# A nanobody at the helical face of a DUF6572 protein

A glutamine on one of the target's helices reached out to the backbone of the nanobody's first binding loop, CDR1. Hydrophobic side chains lay to one side of it and a run of acidic ones to the other. The target was a DUF6572 domain-containing protein from Gammaproteobacteria, possibly a single domain of it.

Target sequence: MSIEQIEVIDAIGIDKETNEVVLTISDHLPWDDEHMFLLQDKLNTYLEFIESEQLNDVYPEALNRSVRINITCAYELSEFAFEFVQNVKNLGVNLTYDVLKS

Starting nanobody: QVQLQESGGGLVQSGGSLRLSCAASRNLALFRSMGWYRQAPGNQRELVASIIFFEGTKYVDSVKGRFTISRDIAENTVYLQMNSLNPEDTAVYYCKGELHRSGAYRDYWGKGTQVTVSS

A model of the two together, with the target as the first chain:
Amino acid sequence: MSIEQIEVIDAIGIDKETNEVVLTISDHLPWDDEHMFLLQDKLNTYLEFIESEQLNDVYPEALNRSVRINITCAYELSEFAFEFVQNVKNLGVNLTYDVLKS
Amino acid sequence: QVQLQESGGGLVQSGGSLRLSCAASRNLALFRSMGWYRQAPGNQRELVASIIFFEGTKYVDSVKGRFTISRDIAENTVYLQMNSLNPEDTAVYYCKGELHRSGAYRDYWGKGTQVTVSS
Repeated sequence: MSIEQIEVIDAIGIDKETNEVVLTISDHLPWDDEHMFLLQDKLNTYLEFIESEQLNDVYPEALNRSVRINITCAYELSEFAFEFVQNVKNLGVNLTYDVLKS
Repeated sequence: QVQLQESGGGLVQSGGSLRLSCAASRNLALFRSMGWYRQAPGNQRELVASIIFFEGTKYVDSVKGRFTISRDIAENTVYLQMNSLNPEDTAVYYCKGELHRSGAYRDYWGKGTQVTVSS
């Protein structure tokens, strides 16, 4: 499952260090405008999943835990992608990313 | 829920200026597009200006050079600065937002704000 499947939550797990539920976006794409639209859409799906009862229904371990979205990226973020992530975080979304080593 | 609320309309003399605001209830960075439309009595609602996330702004020819659409992510608000107004700009102005939700792109509309330009 990856960012290209807009309606899919790619992975759900627990971060053992922070005790958060982590919803992971698997992002294998190089950064361009089309990718930015996909990320925007994917985040909307993830936020709707979190805001509804869907997360708690599918993953009962999420109950009473903080939730974080993490983007696992194959490519270093472009300047525009970085700014977008910061803007989303500044509006109150618990969002992180990491970049896979090649 | 996604809600949009316009403000800033009113009565202004020809040649004057107004600034419209559209406050969003959802993270503005997550809208694919935001726009202003207007509808005068007896007419169809028409696009005035839009801003597409990552791409830029568009304007209908009749407002180019006079109107400016902008957004302020920190304030979660979209603006329409309207300068050099003339009576033909008289209309109800609507804010529209488009974002992906529940499996589809969805359009959300505000209730509108009246702009009246007197000669």

All structures and outcomes here were predicted by a model, and none was measured. Residues are numbered sequentially along each chain, without an antibody numbering scheme. Each mutant was built from the best design so far, called the reference, and compared with it.

## The helix around Gln40

The first mutant combined L30T and F53R. The binder's Leu30 had rested against target Leu43 and hydrogen-bonded through its backbone to Asn44, while Phe53, in CDR2, lay on target Gln40 and Phe84. Predicted affinity fell sharply, and no reliable pose emerged. Shrinking one hydrophobic side chain and charging another probably weakened the nonpolar contact.

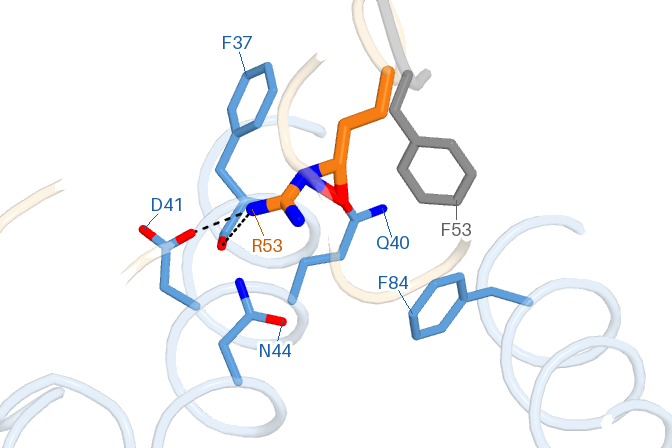
F53R beside target Phe37, Gln40, Asp41, Asn44 and Phe84, with the old side chain gray, the new one orange and the target's residues blue. In every panel, a dashed line is a polar contact in that particular model; a bond that most other predictions lack is treated as absent in the text.

Next, F53M replaced the same phenylalanine, and G56N altered a glycine with no lasting target contact. Predicted affinity was higher, and this mutant became the reference. Met53 touched target Met36, Phe37, Gln40 and Phe80, while Asn56 stayed clear. The binder's Arg32 gained a salt bridge to target Asp41, and its Glu55 left Phe37. A flexible thioether may suit this hydrophobic surface, but neither change was tested alone.

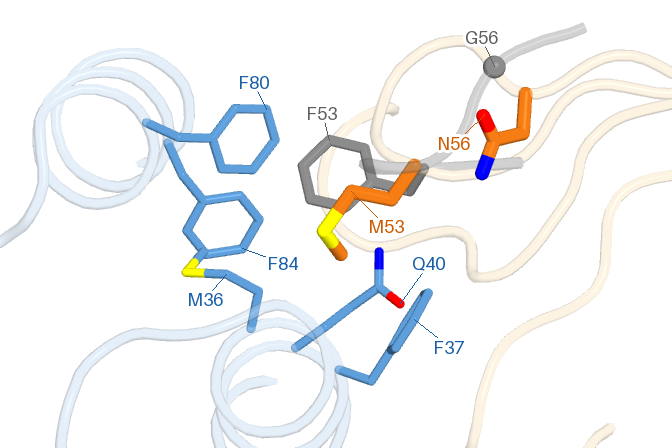
F53M and G56N, with target Met36, Phe37, Gln40, Phe80 and Phe84.

## CDR1 and its neighbors

N27Y and R101F came together. The binder's Asn27 had touched target Leu91 and hydrogen-bonded to the backbone of Val88, and Arg101, in CDR3, lay along target Glu48. The mutant had much lower predicted affinity. Tyr27 reached target Leu47, Leu91 and Val93 without the hydrogen bond, and Phe101 remained on Glu48. Removing a positive charge beside that acid may have outweighed the added hydrophobic contact.

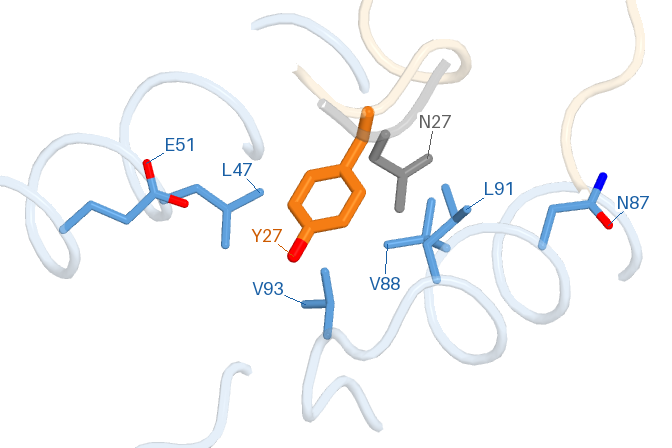
N27Y near target Leu47, Glu51, Asn87, Val88, Leu91 and Val93.

L30Y enlarged the leucine on target Leu43, and S102K replaced a serine whose side chain and backbone both hydrogen-bonded to target Glu48. Predicted affinity dropped steeply, with no dependable pose to inspect. Tyrosine may have been too bulky, and lysine, despite its complementary charge, could not be expected to copy serine's short reach.

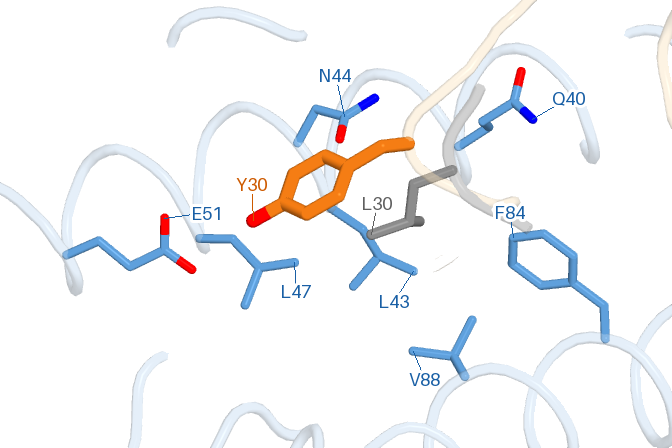
L30Y laid onto the earlier pose, among target Gln40, Leu43, Asn44, Leu47, Glu51, Phe84 and Val88.

N27I removed the amide by target Val88 and Leu91, while R32V removed the arginine spanning target Phe37 and Asp41. The result was far lower predicted affinity. In a shifted pose, Ile27 only grazed Leu91, and Val32 kept Phe37 but had no salt bridge. The backbone bonds from binder Ala29 and Phe31 to target Gln40 gave way to one from Leu30, suggesting a loop that had slipped out of register.

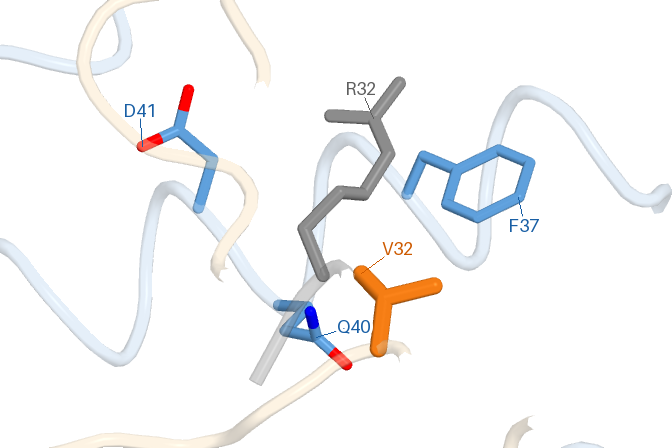
R32V with target Phe37, Gln40 and Asp41.

A29L and R32L put leucines in place of the alanine whose backbone bonded to target Gln40 and the arginine paired with Asp41. Again predicted affinity was much lower, and the model could not place the binder with confidence. Crowding at position 29 or loss of the charge could have been responsible.

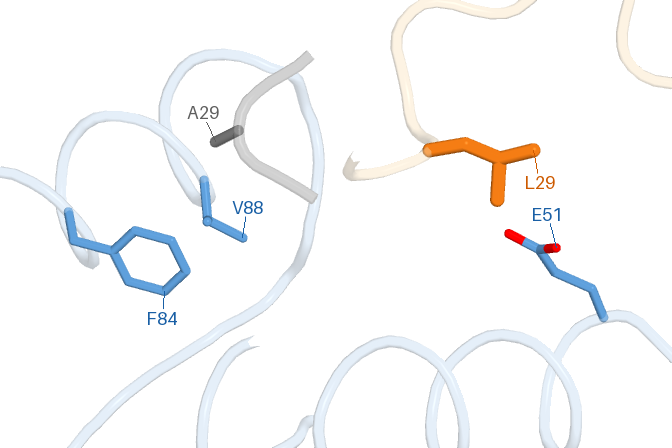
A29L laid onto the earlier pose, near target Glu51, Phe84 and Val88.

R32F exchanged that arginine once more, alongside F54Q, at a phenylalanine lying against target Asp33, Met36, Phe37 and Phe80. A large loss of predicted affinity followed, and the pose was uncertain. Phenylalanine cannot form a salt bridge, and glutamine would probably cover the hydrophobic patch poorly.

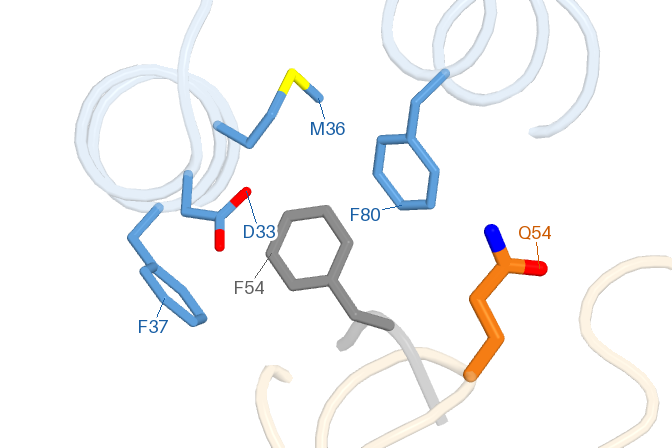
F54Q laid onto the earlier pose, with target Asp33, Met36, Phe37 and Phe80.

L30W was made alone, at the leucine contacting target Leu43 and Asn44. Predicted affinity was far lower. Trp30 kept the backbone bond and spread across target Gln40, Leu43, Leu47, Phe84 and Val88, but the pose shifted. The binder's Arg26 lost its salt bridge to target Glu51, and Asn27 lost Val88 and Leu91. The indole apparently fitted only by displacing the loop around it.

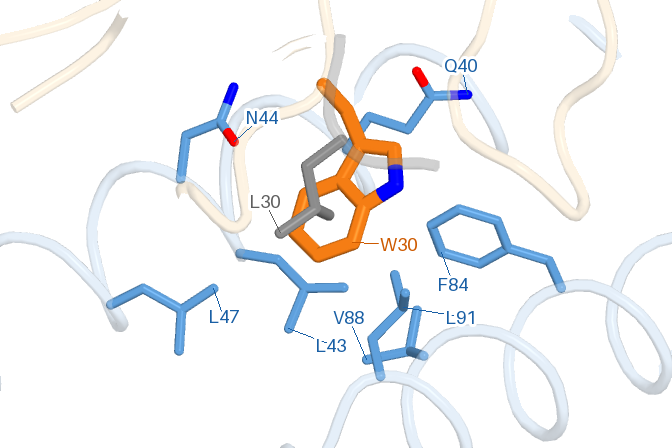
L30W among target Gln40, Leu43, Asn44, Leu47, Phe84, Val88 and Leu91.

## The acidic edge and the CDR2 patch

H100Y, also made alone, replaced a CDR3 histidine that touched target Ile6 and Asp41 and hydrogen-bonded to Glu7. It raised predicted affinity and was carried into the new reference. Tyr100 preserved those interactions and also lay against Glu7. The longer ring probably covered this target loop more fully while still offering a hydrogen-bond donor.

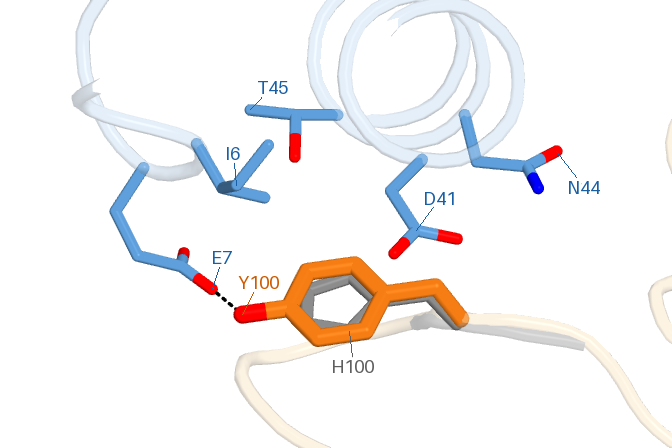
H100Y with target Ile6, Glu7, Asp41, Asn44 and Thr45.

F54Y added a hydroxyl to the ring by target Met36 and Phe37, and S102Y enlarged the serine bonded to target Glu48. Predicted affinity went down. Tyr54 kept target Phe80 and hydrogen-bonded to Asn87, but left Asp33, Met36 and Phe37. Tyr102 lay against Glu48 with only its backbone bond intact, and binder Arg101 lost its close contact with that residue. The new interactions seemingly did not repay those surrendered.

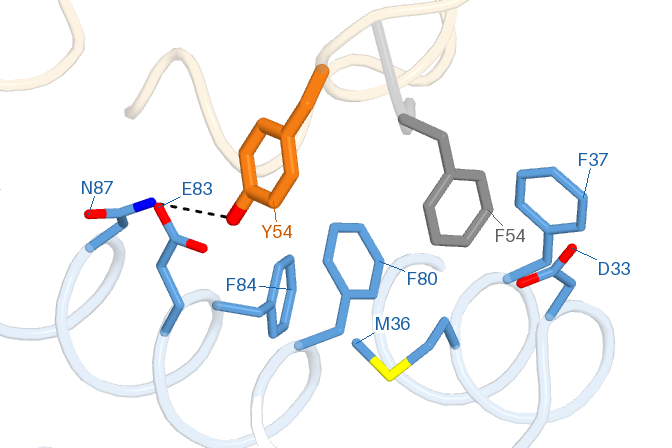
F54Y near target Asp33, Met36, Phe37, Phe80, Glu83, Phe84 and Asn87.

S102E changed the same serine, together with G103Y, at a glycine that just brushed target Glu7. This mutant was much lower in predicted affinity. Tyr103 contacted Glu7 as Tyr100 lost some of its hold there. Glu102 retained the backbone bond but brought its negative charge close to target Glu48, a likely source of repulsion.

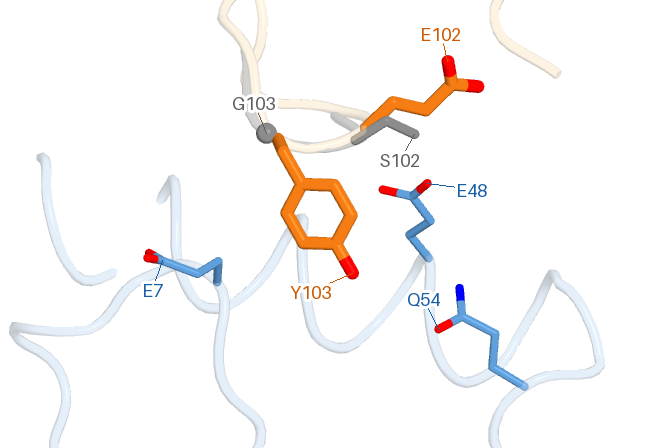
S102E and G103Y, with target Glu7, Glu48 and Gln54.

I52D and E55G altered CDR2 residues that had no persistent target contact in the reference. Predicted affinity rose, and both changes were kept. Neither new residue touched the target steadily, but binder Arg32 gained a hydrogen bond to the backbone of target Phe37, and Met53 traded Phe80 for Phe84. An effect on loop shape is plausible, although the contacts did not establish the cause.

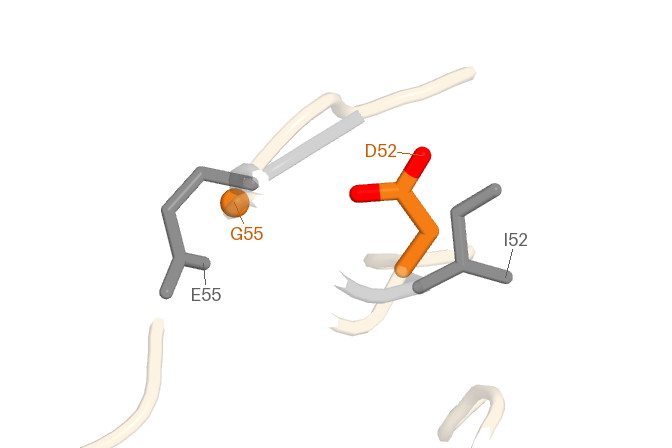
I52D and E55G, with no target residue near enough to be drawn.

## The hydrophobic surface from Met36 to Leu91

L30F and F54I replaced the leucine on target Leu43 and the ring on Asp33, Met36, Phe37 and Phe80. Predicted affinity declined greatly. Phe30 left Leu43 for target Gln40, Leu47, Val88 and Leu91, and Ile54 lost Met36. As with tryptophan at position 30, binder Arg26 and Asn27 lost their partners, again suggesting that a ring there disturbed CDR1.

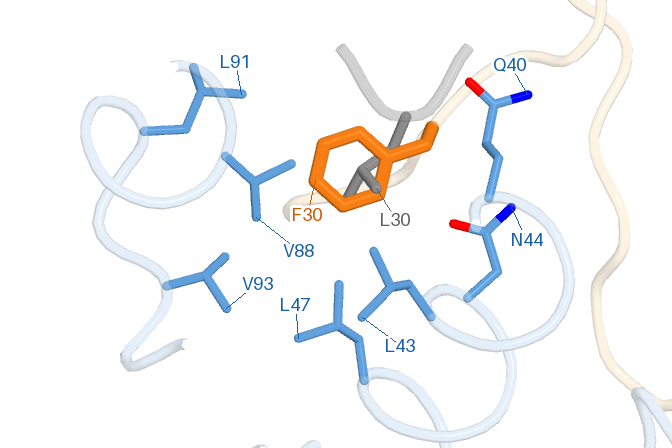
L30F among target Gln40, Leu43, Asn44, Leu47, Val88, Leu91 and Val93.

M53D changed the methionine on target Met36, Phe37, Gln40 and Phe84, and F54Y its neighbor on the same patch. The mutant came out far lower in predicted affinity and took a different pose. Asp53 now met target Asn87 and Leu91, and Tyr54 hydrogen-bonded to Asn90. The cost of burying a carboxylate may have driven the loop off its hydrophobic site.

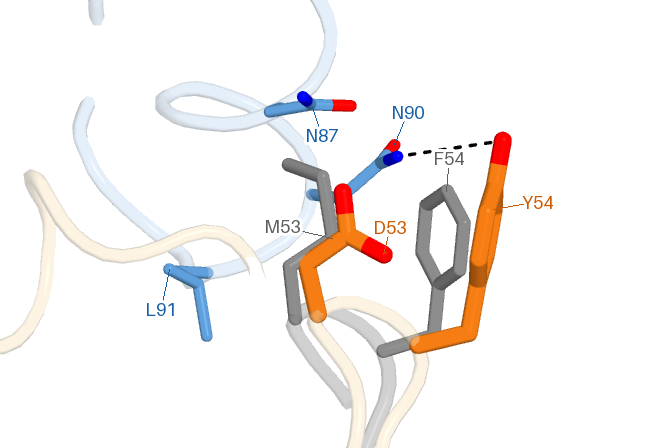
M53D and F54Y, with the old binder laid onto the new pose beside target Asn87, Asn90 and Leu91.

M53F restored the original ring in place of that methionine, and K58D reversed a charge with no steady target contact. Predicted affinity was essentially unchanged, so the reference stayed. Phe53 kept methionine's partners and added target Phe80. Either hydrophobic residue seemed acceptable, which cautions against crediting the earlier gain to methionine alone.

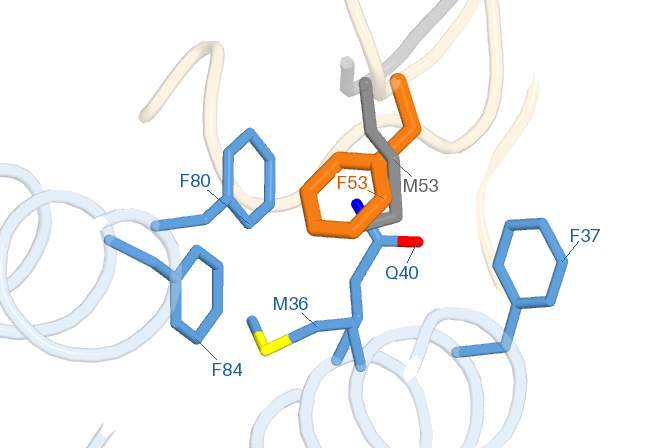
M53F with target Met36, Phe37, Gln40, Phe80 and Phe84.

R26L removed the salt bridge to target Glu51, and N27D changed the amide bonded to the backbone of target Val88. Predicted affinity held about level, and the reference was retained. Leu26 skimmed target Asn44, Asp27 touched Leu91 without the hydrogen bond, and binder Leu30 gained Leu47. These outer polar links appeared dispensable, so their loss in earlier mutants may have been more symptom than cause.

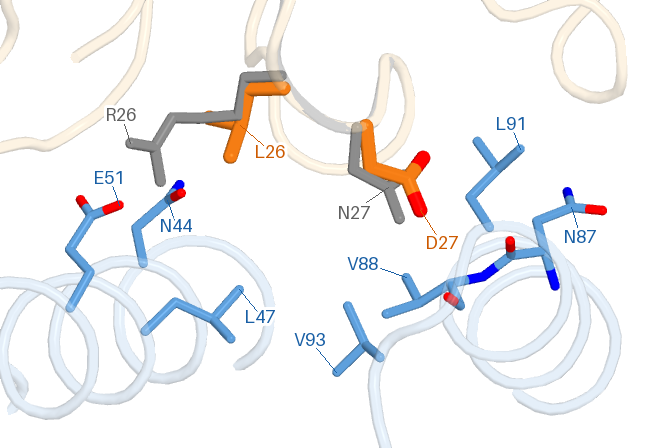
R26L and N27D near target Asn44, Leu47, Glu51, Asn87, Val88, Leu91 and Val93.

## What the site favored

The best design carried I52D, F53M, E55G, G56N and H100Y. Its interface was modelled with confidence, and its predicted affinity was far higher than that of the starting nanobody.

Final sequence: QVQLQESGGGLVQSGGSLRLSCAASRNLALFRSMGWYRQAPGNQRELVASIDMFGNTKYVDSVKGRFTISRDIAENTVYLQMNSLNPEDTAVYYCKGELYRSGAYRDYWGKGTQVTVSS

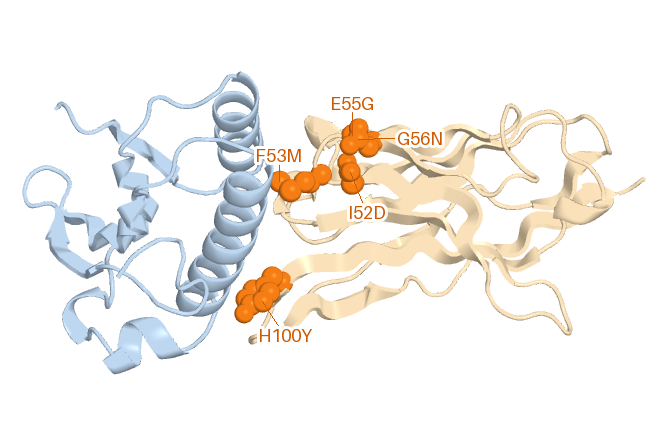
The whole final complex, with the target pale blue, the binder pale orange and side chains that differ from the start as orange spheres.

The predictions favored a CDR1 whose backbone bonded to target Gln40 and Asn44, with alanine at position 29, leucine at 30 against Leu43, and arginine at 32 reaching Asp41. In CDR2 they favored methionine or phenylalanine at 53 and phenylalanine at 54, covering target Met36, Phe37, Phe80 and Phe84. In CDR3 they favored tyrosine at 100 by target Ile6 and Glu7, followed by arginine and a small, hydrogen-bonding serine at Glu48.

They disfavored aromatic bulk at binder position 30, charge at 53, nonpolar replacements at 32 and an acid facing target Glu48, though most of this evidence came from paired changes. Extra contacts did not by themselves raise predicted affinity, and the favored designs left the CDR1 backbone seated on its helix.